Researcher: The target is a DUF2285 domain-containing protein from Hyphomicrobiales: MPKQPNSHIANAAPTSSVPTGYDEDRMLTYIRLLDASAEGTDWREVARIVLHIDPEREPERAFRAWATHLARARWMTRKRNELRQLHDEWWG

The starting binder is an antibody Fv: VH: QVQLVQSGAEVKKPGASVKVSCKASGYTFIADQANWVRQATGQGLEWMGWIYMNIGGTGYAQKFQGRVTMTRNTSISTAYMELSSLRSEDTAVYYCARNNEDSPPDLLYYWGQGTTVTVSS VL: QSVLTQPPSVSAAPGQKVTISCSGSSSNIESGFVSWYQQLPGTAPKLLIYDDDDRPSGIPDRFSGSKSGTSATLGITGLQTGDEADYYCGTQEDVDSTTRVFGGGTKLTVL

The two are predicted to dock like this:
Amino acid sequence: MPKQPNSHIANAAPTSSVPTGYDEDRMLTYIRLLDASAEGTDWREVARIVLHIDPEREPERAFRAWATHLARARWMTRKRNELRQLHDEWWG
Amino acid sequence: QVQLVQSGAEVKKPGASVKVSCKASGYTFIADQANWVRQATGQGLEWMGWIYMNIGGTGYAQKFQGRVTMTRNTSISTAYMELSSLRSEDTAVYYCARNNEDSPPDLLYYWGQGTTVTVSS
Amino acid sequence: QSVLTQPPSVSAAPGQKVTISCSGSSSNIESGFVSWYQQLPGTAPKLLIYDDDDRPSGIPDRFSGSKSGTSATLGITGLQTGDEADYYCGTQEDVDSTTRVFGGGTKLTVL
Repeated sequence: MPKQPNSHIANAAPTSSVPTGYDEDRMLTYIRLLDASAEGTDWREVARIVLHIDPEREPERAFRAWATHLARARWMTRKRNELRQLHDEWWG
Repeated sequence: QVQLVQSGAEVKKPGASVKVSCKASGYTFIADQANWVRQATGQGLEWMGWIYMNIGGTGYAQKFQGRVTMTRNTSISTAYMELSSLRSEDTAVYYCARNNEDSPPDLLYYWGQGTTVTVSS
Repeated sequence: QSVLTQPPSVSAAPGQKVTISCSGSSSNIESGFVSWYQQLPGTAPKLLIYDDDDRPSGIPDRFSGSKSGTSATLGITGLQTGDEADYYCGTQEDVDSTTRVFGGGTKLTVL
């Protein structure tokens, strides 16, 4: 089966205070990270399945990628929710 | 209630080493990072480095590379910072700080009470 | 000398408002997240603001953060004598760095 076209996962998520092109290309990855976190999925399985980093071969790289990208996903959700709240106040 | 409790004050001579501990209670999430920050008397805050509590990966400020070692004991939720080849300029209060579950790993959310290290001849 | 520049001191009367600035660069303040810390005399720092403008649980909304270009601002309204403290900004040292840097601190006096 052909490899699913997806963007390379950096060793750490961006630290920018605004969404970047990297973030835009990985929105599905961020959603999957949030869903896995809500389900209590082990970070090793998340790194393997969602981030495509083998936690047994590269445990520090996998952990850092998982931890930083999950935090990034949570930040993006908070900012999106703040914009939605402002919109609701205008229309509600 | 999250608490970070650090080890007691230390008096050292130049050339010695010091190891400061920071024990967390009320705090159990996986993406747990401990940071170390120091403050000389009447001076500002200076970041020293971090350790991921789960897997032990570290990152040190370049100024301290080669002199600092950060370790942890996960069974007692304790982080350690050891600084070697002490000089009088290392006299400071040393703080640990840790993130919370919903924040980025490098956020200094919870702070320990500080450990005074005095280096004098 | 500090990568991030803060005024050394500010003062205002109880009930008034004050702002504390933190000036940096495009690679730290502008592109990265800014946090603010309060240090009451003889105590450890305490997080007031993170992610530029978010408040931790328990921090009242009279504390606020904002950012424009390479400058960040902590705002404090309804000043109380208990707000007398040192205030520090913090952010990344450089783009995509895990290294943290702090401003030199600002002493707030409530007269």

Where do they meet?

Modeller: VH covers a helical patch around target W43, F63 and W66. VL meets the target's T15–S17 loop and W75, and sets acidic side chains against its R78 and K79. Numbering is sequential along each chain; binder residues carry VH or VL, and the rest are the target's. All structures and binding effects here are predictions, not experimental findings.

Researcher: What does VH N54E, in CDR-H2, do to affinity?

Modeller: It raises predicted affinity and becomes the baseline, the best design so far, on which the next trial builds. Asparagine rests against F63. The longer glutamate keeps that contact, reaches W43 and forms a salt bridge with R44, so both reach and charge may help.

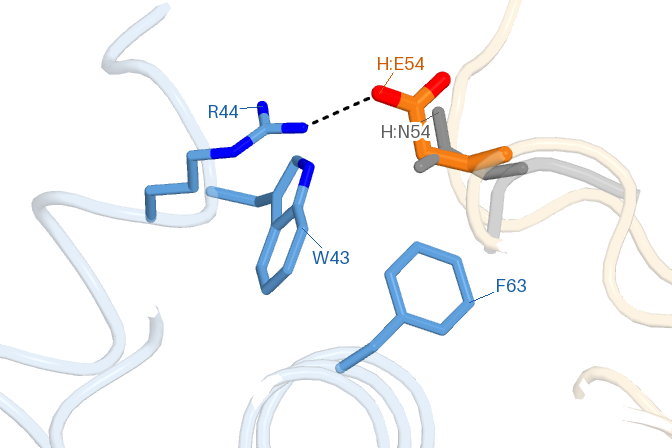
VH N54E is shown with the old side chain gray, the new one orange, and target W43, R44 and F63 blue. In every panel, a dashed line is a polar contact in that particular model; the text counts only contacts that most of the models share.

Researcher: Do VH Y52F, VH I55R and VL T98E together make the binder less effective?

Modeller: Yes, far less effective, by prediction. In the baseline, VH Y52 lies against F63 and R64, VH I55 nestles among W43, E60 and F63, and VL T98 grazes R64. The variant cannot be placed reliably. Putting arginine against aromatic residues may be costly, but this trial doesn't separate the substitutions.

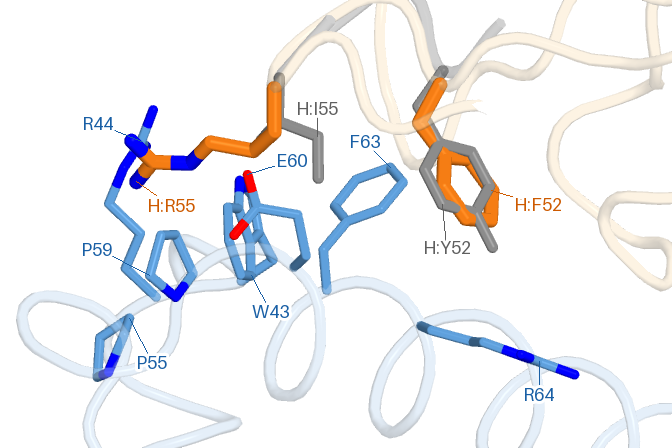
VH I55R and VH Y52F are shown with target residues including W43, E60, F63 and R64.

Researcher: How is binding affected by VH P104N, in CDR-H3?

Modeller: Predicted binding hardly changes, so proline stays. Its packing against A71 gives way to glancing contacts with T15, T68 and A71. Polar contacts appear elsewhere, including a salt bridge from VH D106 to R64, and may offset the looser fit.

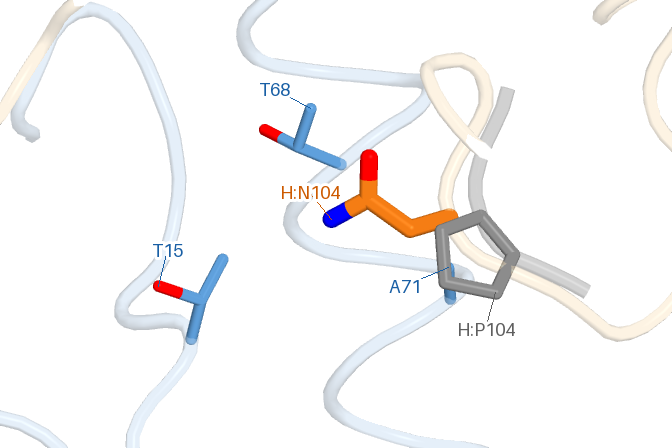
VH P104N is shown with target T15, T68 and A71.

Researcher: Is binding diminished in the VH I55D variant?

Modeller: Yes, predicted binding is greatly diminished. Isoleucine fits against W43, E60 and F63, whereas aspartate yields no dependable structure. It probably fails by removing hydrophobic surface while bringing a negative charge near E60.

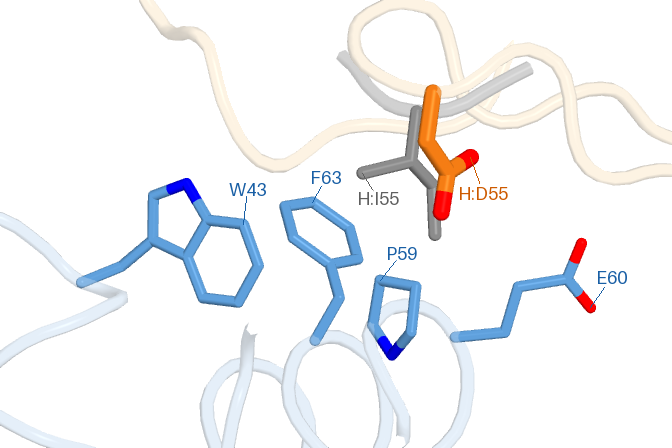
VH I55D is laid onto the earlier design's pose, beside target W43, P59, E60 and F63.

Researcher: True or false: VL D54E, in CDR-L2, would cost some binding.

Modeller: False; predicted binding is retained, and the baseline stands. Aspartate pairs with R78 and K79, glutamate only with K79. The bridge from this position to R78 therefore seems dispensable.

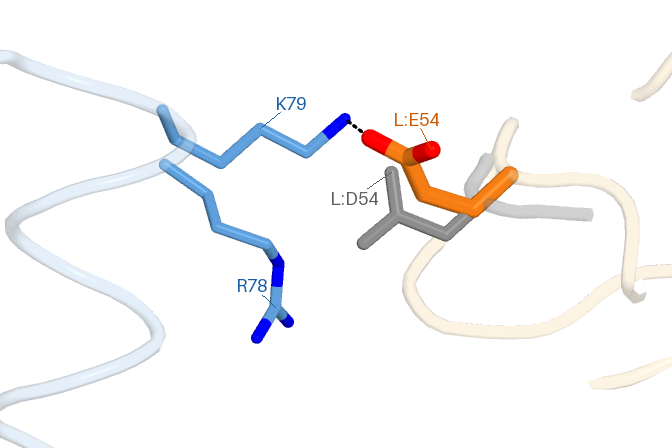
VL D54E is shown with target R78 and K79.

Researcher: I'm considering ordering VH Y52E with VL S31E and VL G32L. Does that bind better or worse than the baseline?

Modeller: Neither; it is predicted to bind about the same and isn't kept. VH E52 still touches F63 and replaces tyrosine's packing against R64 with a salt bridge. In CDR-L1, faint contacts become backbone hydrogen bonds from VL E31 to S16 and S17, and packing of VL L32 against T15. Meanwhile VH P105 leaves T68. Gains and losses may cancel.

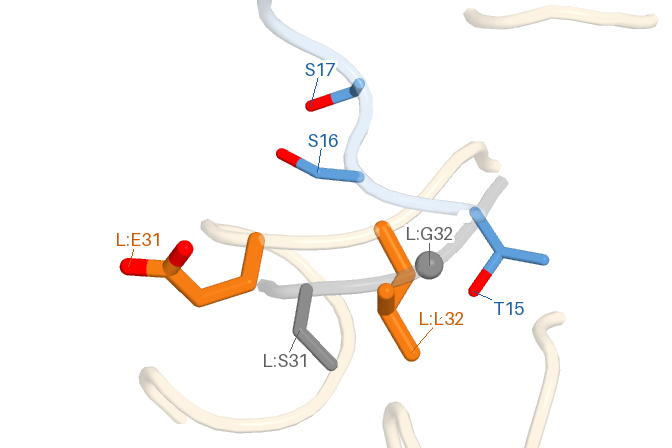
VL S31E and VL G32L are shown with target T15, S16 and S17.

Researcher: What does VL T98R, in CDR-L3, do to affinity?

Modeller: It reduces predicted affinity. Threonine only brushes R64, while arginine puts a positive charge close to it. Repulsion is the likely cause: even a marginal position can do harm if its charge matches the target's.

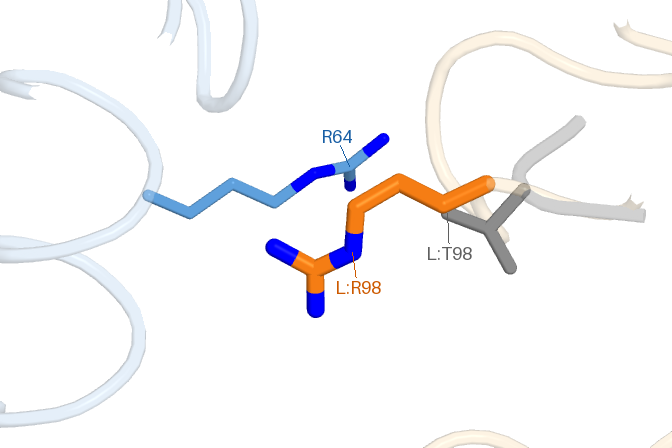
VL T98R is shown with target R64.

Researcher: Does VH G57L, in CDR-H2, make the binder less effective?

Modeller: No, it is predicted to bind more effectively, and becomes the baseline. Glycine scarcely reaches E60; leucine lies against E60 and R64, probably using the hydrocarbon stretches of those charged side chains. Elsewhere, VH Y52 gains A67 and VL adds backbone hydrogen bonds to T15 and S17, although VH P105 loses T68.

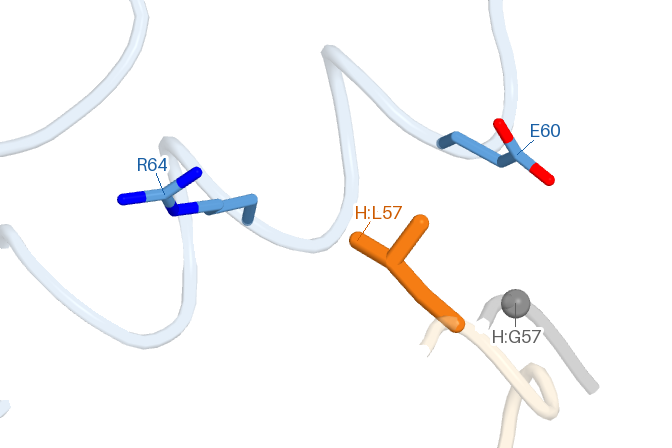
VH G57L is shown with target E60 and R64.

Researcher: How is binding affected by combining VH I30T, VH P104L and VL Q92L?

Modeller: Positively, in the prediction, and all three enter the baseline. In CDR-H1, VH T30 keeps W43 and W66 but gives up F63. VH L104 settles against A71, which proline by now only skims, and VH P105 joins it there. VL L92 trades a hydrogen bond to T15 for packing. Closer nonpolar contact may outweigh a new approach of VL D54 to the like-charged E82, but no single substitution can take the credit.

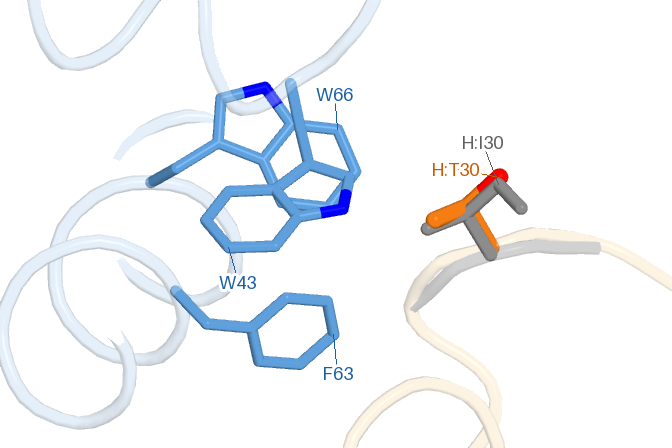
VH I30T is shown with target W43, F63 and W66.

Researcher: Is binding diminished with VH E54D, VL F33S and VL D96R?

Modeller: Yes, predicted binding falls sharply, and no trustworthy arrangement emerges. In the baseline, VH E54 touches F63, VL F33 spans the T15–S17 loop and W75, and VL D96 hydrogen-bonds to T15. Removing the ring while reversing a nearby charge could undo the hold on that loop, though the individual effects are unresolved.

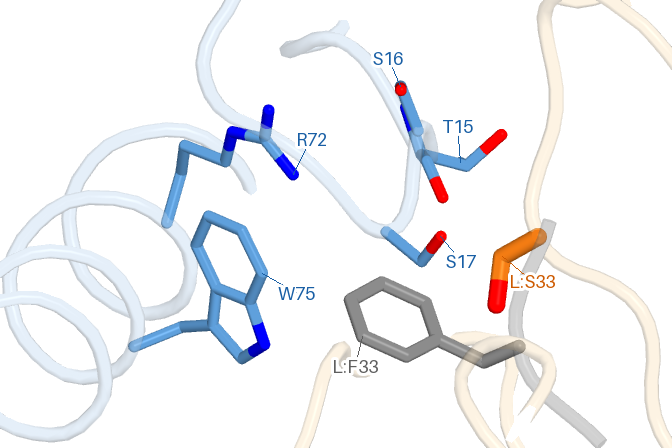
VL F33S is shown with target T15, S16, S17, R72 and W75.

Researcher: True or false: VH Y52Q would cost some binding.

Modeller: True, and the predicted loss is large. Glutamine keeps F63 but loses A67, while VH T30, VH E54 and VH L57 come away from W66, F63 and R64 respectively. New contacts with T68 and the target loop don't compensate. Tyrosine may brace the surrounding residues. Glutamate is tolerated here in the earlier combination, perhaps through its bridge to R64 or its different background.

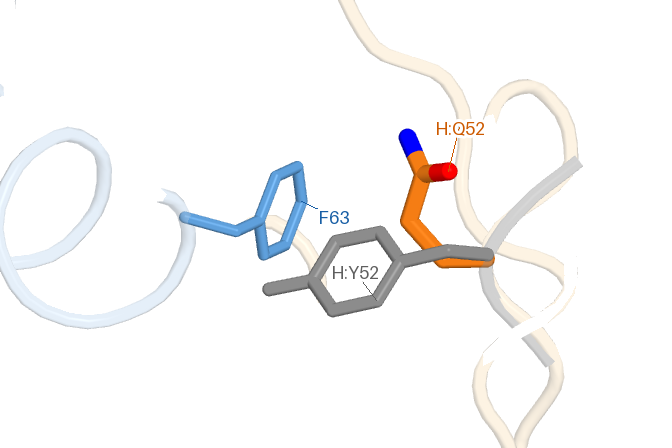
VH Y52Q is shown with target F63, the old binder laid onto the new pose.

Researcher: If I order VH I55L, should I expect better or worse binding than the baseline?

Modeller: Worse; predicted binding drops. Leucine preserves contact with W43, P59 and F63 but misses E60. Since both side chains are hydrophobic and equal in size, isoleucine's branching probably suits this spot better.

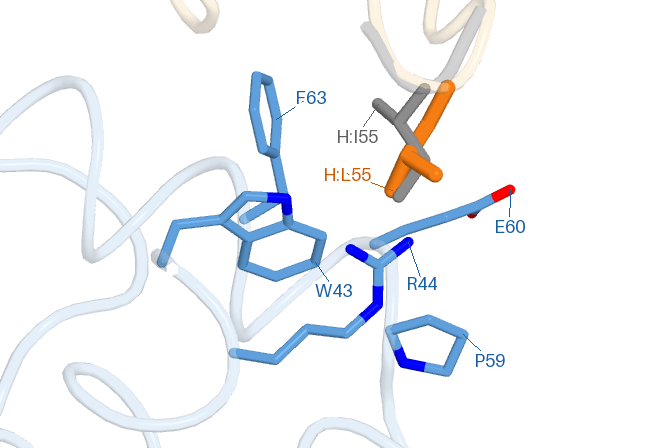
VH I55L is shown with target W43, R44, P59, E60 and F63.

Researcher: What does VH L104V do to affinity?

Modeller: It leaves predicted affinity about where it is, and leucine stays. The shorter valine only just reaches A71, suggesting that leucine's closer packing there contributes little by itself.

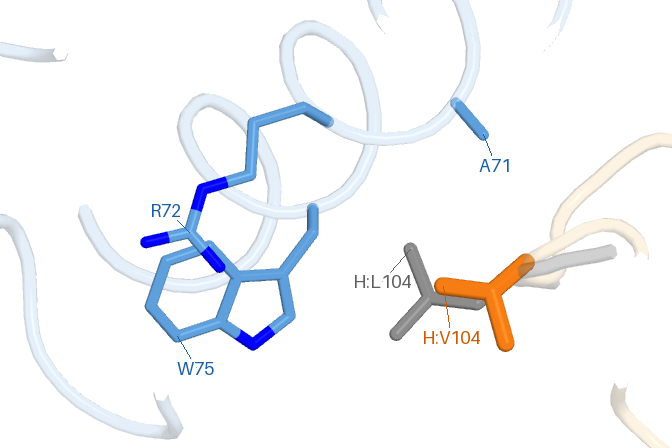
VH L104V is shown with target A71, R72 and W75.

Researcher: Does VL S31A make the binder less effective?

Modeller: No, it is about equally effective as modelled, so serine remains. Serine hydrogen-bonds to S17 through its backbone; alanine does likewise and adds S16. Such bonds shouldn't need the hydroxyl.

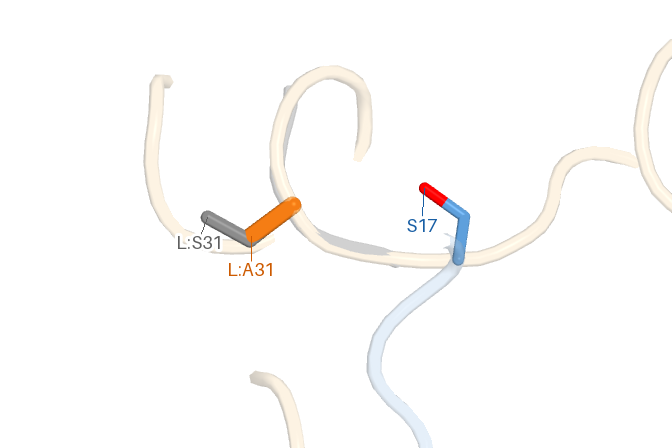
VL S31A is shown with target S17.

Researcher: How is binding affected by VL S31N?

Modeller: It isn't really, according to the prediction, and the baseline holds. The backbone bonds to S17 persist and S16 is again added, which points to a tolerant position. VL D54 also moves away from E82, without evident benefit.

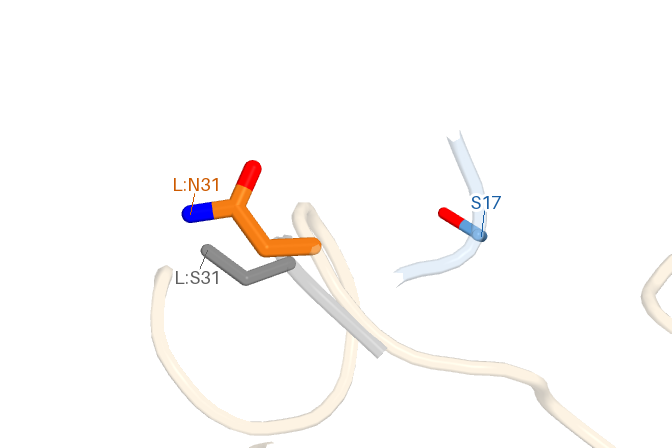
VL S31N is shown with target S17.

Researcher: Is binding diminished in the VL F33Q variant?

Modeller: Yes, predicted binding is diminished. Glutamine keeps S17 and W75 but loses T15 and S16. Backbone hydrogen bonds also disappear, from VL S31 and VL G32 to S17 and from VL D96 to T15. The broad phenyl ring may hold the target loop where those bonds can form.

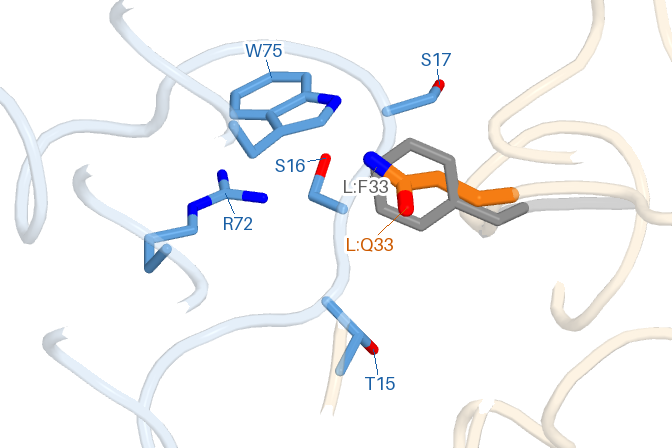
VL F33Q is shown with target T15, S16, S17, R72 and W75.

Researcher: True or false: VH E54Y, VH L104Q and VL L92I together would cost some binding.

Modeller: True, some predicted binding is lost. VH Y54 keeps F63, adds W43 and hydrogen-bonds to R44, but VH Q104 and VL I92 make only light contact where the leucines sit against A71 and T15. Backbone bonds from VL S31 and VL G32 to S17 also go. A looser hold on the loop may be responsible, but I can't blame one substitution.

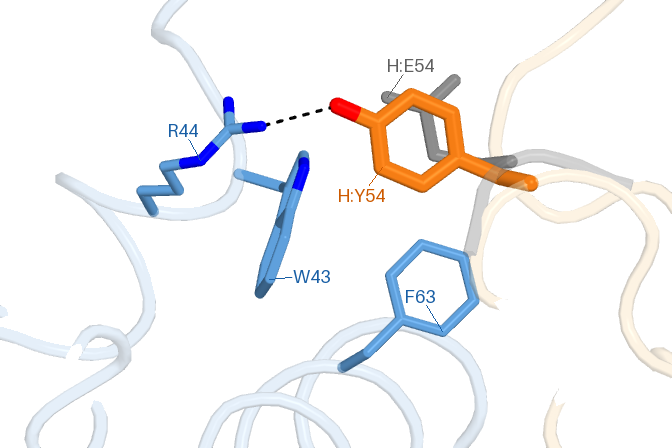
VH E54Y is shown with target W43, R44 and F63.

Researcher: Before I order VH L57T with VL F33A and VL D51L, does it bind better or worse than the baseline?

Modeller: Far worse; predicted binding drops steeply. VH T57 loses R64 and merely grazes E60, VL A33 retains only T15, and VL L51 exchanges the salt bridge to R78 for contact with T15 and W75. The binder also shifts on the target, plausibly because supports in both chains weaken at once.

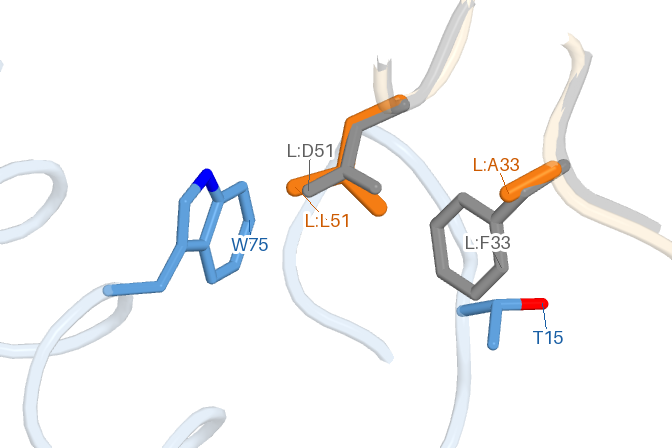
VL F33A and VL D51L are shown with target T15 and W75, the old binder laid onto the new pose.

Researcher: Which design is best overall?

Modeller: The one carrying VH I30T, VH N54E, VH G57L, VH P104L and VL Q92L. It is predicted to bind far better than the start, with a confidently modelled interface.

Its sequence is: VH: QVQLVQSGAEVKKPGASVKVSCKASGYTFTADQANWVRQATGQGLEWMGWIYMEIGLTGYAQKFQGRVTMTRNTSISTAYMELSSLRSEDTAVYYCARNNEDSLPDLLYYWGQGTTVTVSS VL: QSVLTQPPSVSAAPGQKVTISCSGSSSNIESGFVSWYQQLPGTAPKLLIYDDDDRPSGIPDRFSGSKSGTSATLGITGLQTGDEADYYCGTLEDVDSTTRVFGGGTKLTVL

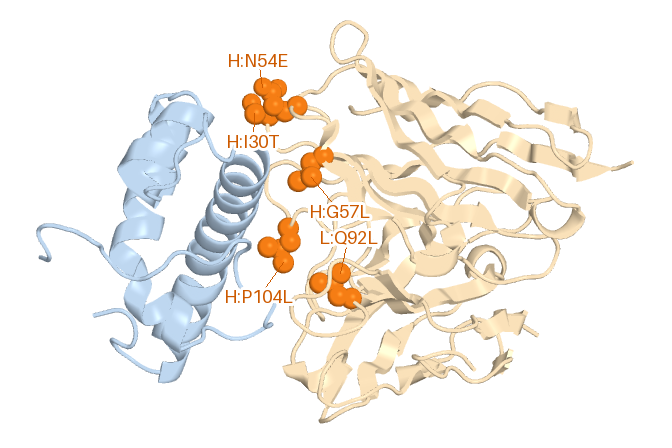
The final complex shows the target in pale blue and the binder in pale orange, with side chains that differ from the start as orange spheres.

Researcher: What does this target want from a binder?

Modeller: The predictions favor close packing by CDR-H2: tyrosine at VH 52 against F63 and A67, isoleucine at VH 55 among W43, P59, E60 and F63, and leucine at VH 57 along E60 and R64. Glutamate is preferred to asparagine at VH 54, although its bridge to R44 is absent from the final model.

Across the site, they favor phenylalanine at VL 33, between the T15–S17 loop and W75. The best design also keeps aspartates at VL 51, VL 53 and VL 96, facing R78, K79 and T15, though none is tested alone. VL 31, which bonds through its backbone, and VH 104 accept several side chains.

The changes to avoid are charge or altered branching at VH 55, glutamine in place of the rings at VH 52 and VL 33, and a positive charge at VL 98 beside R64.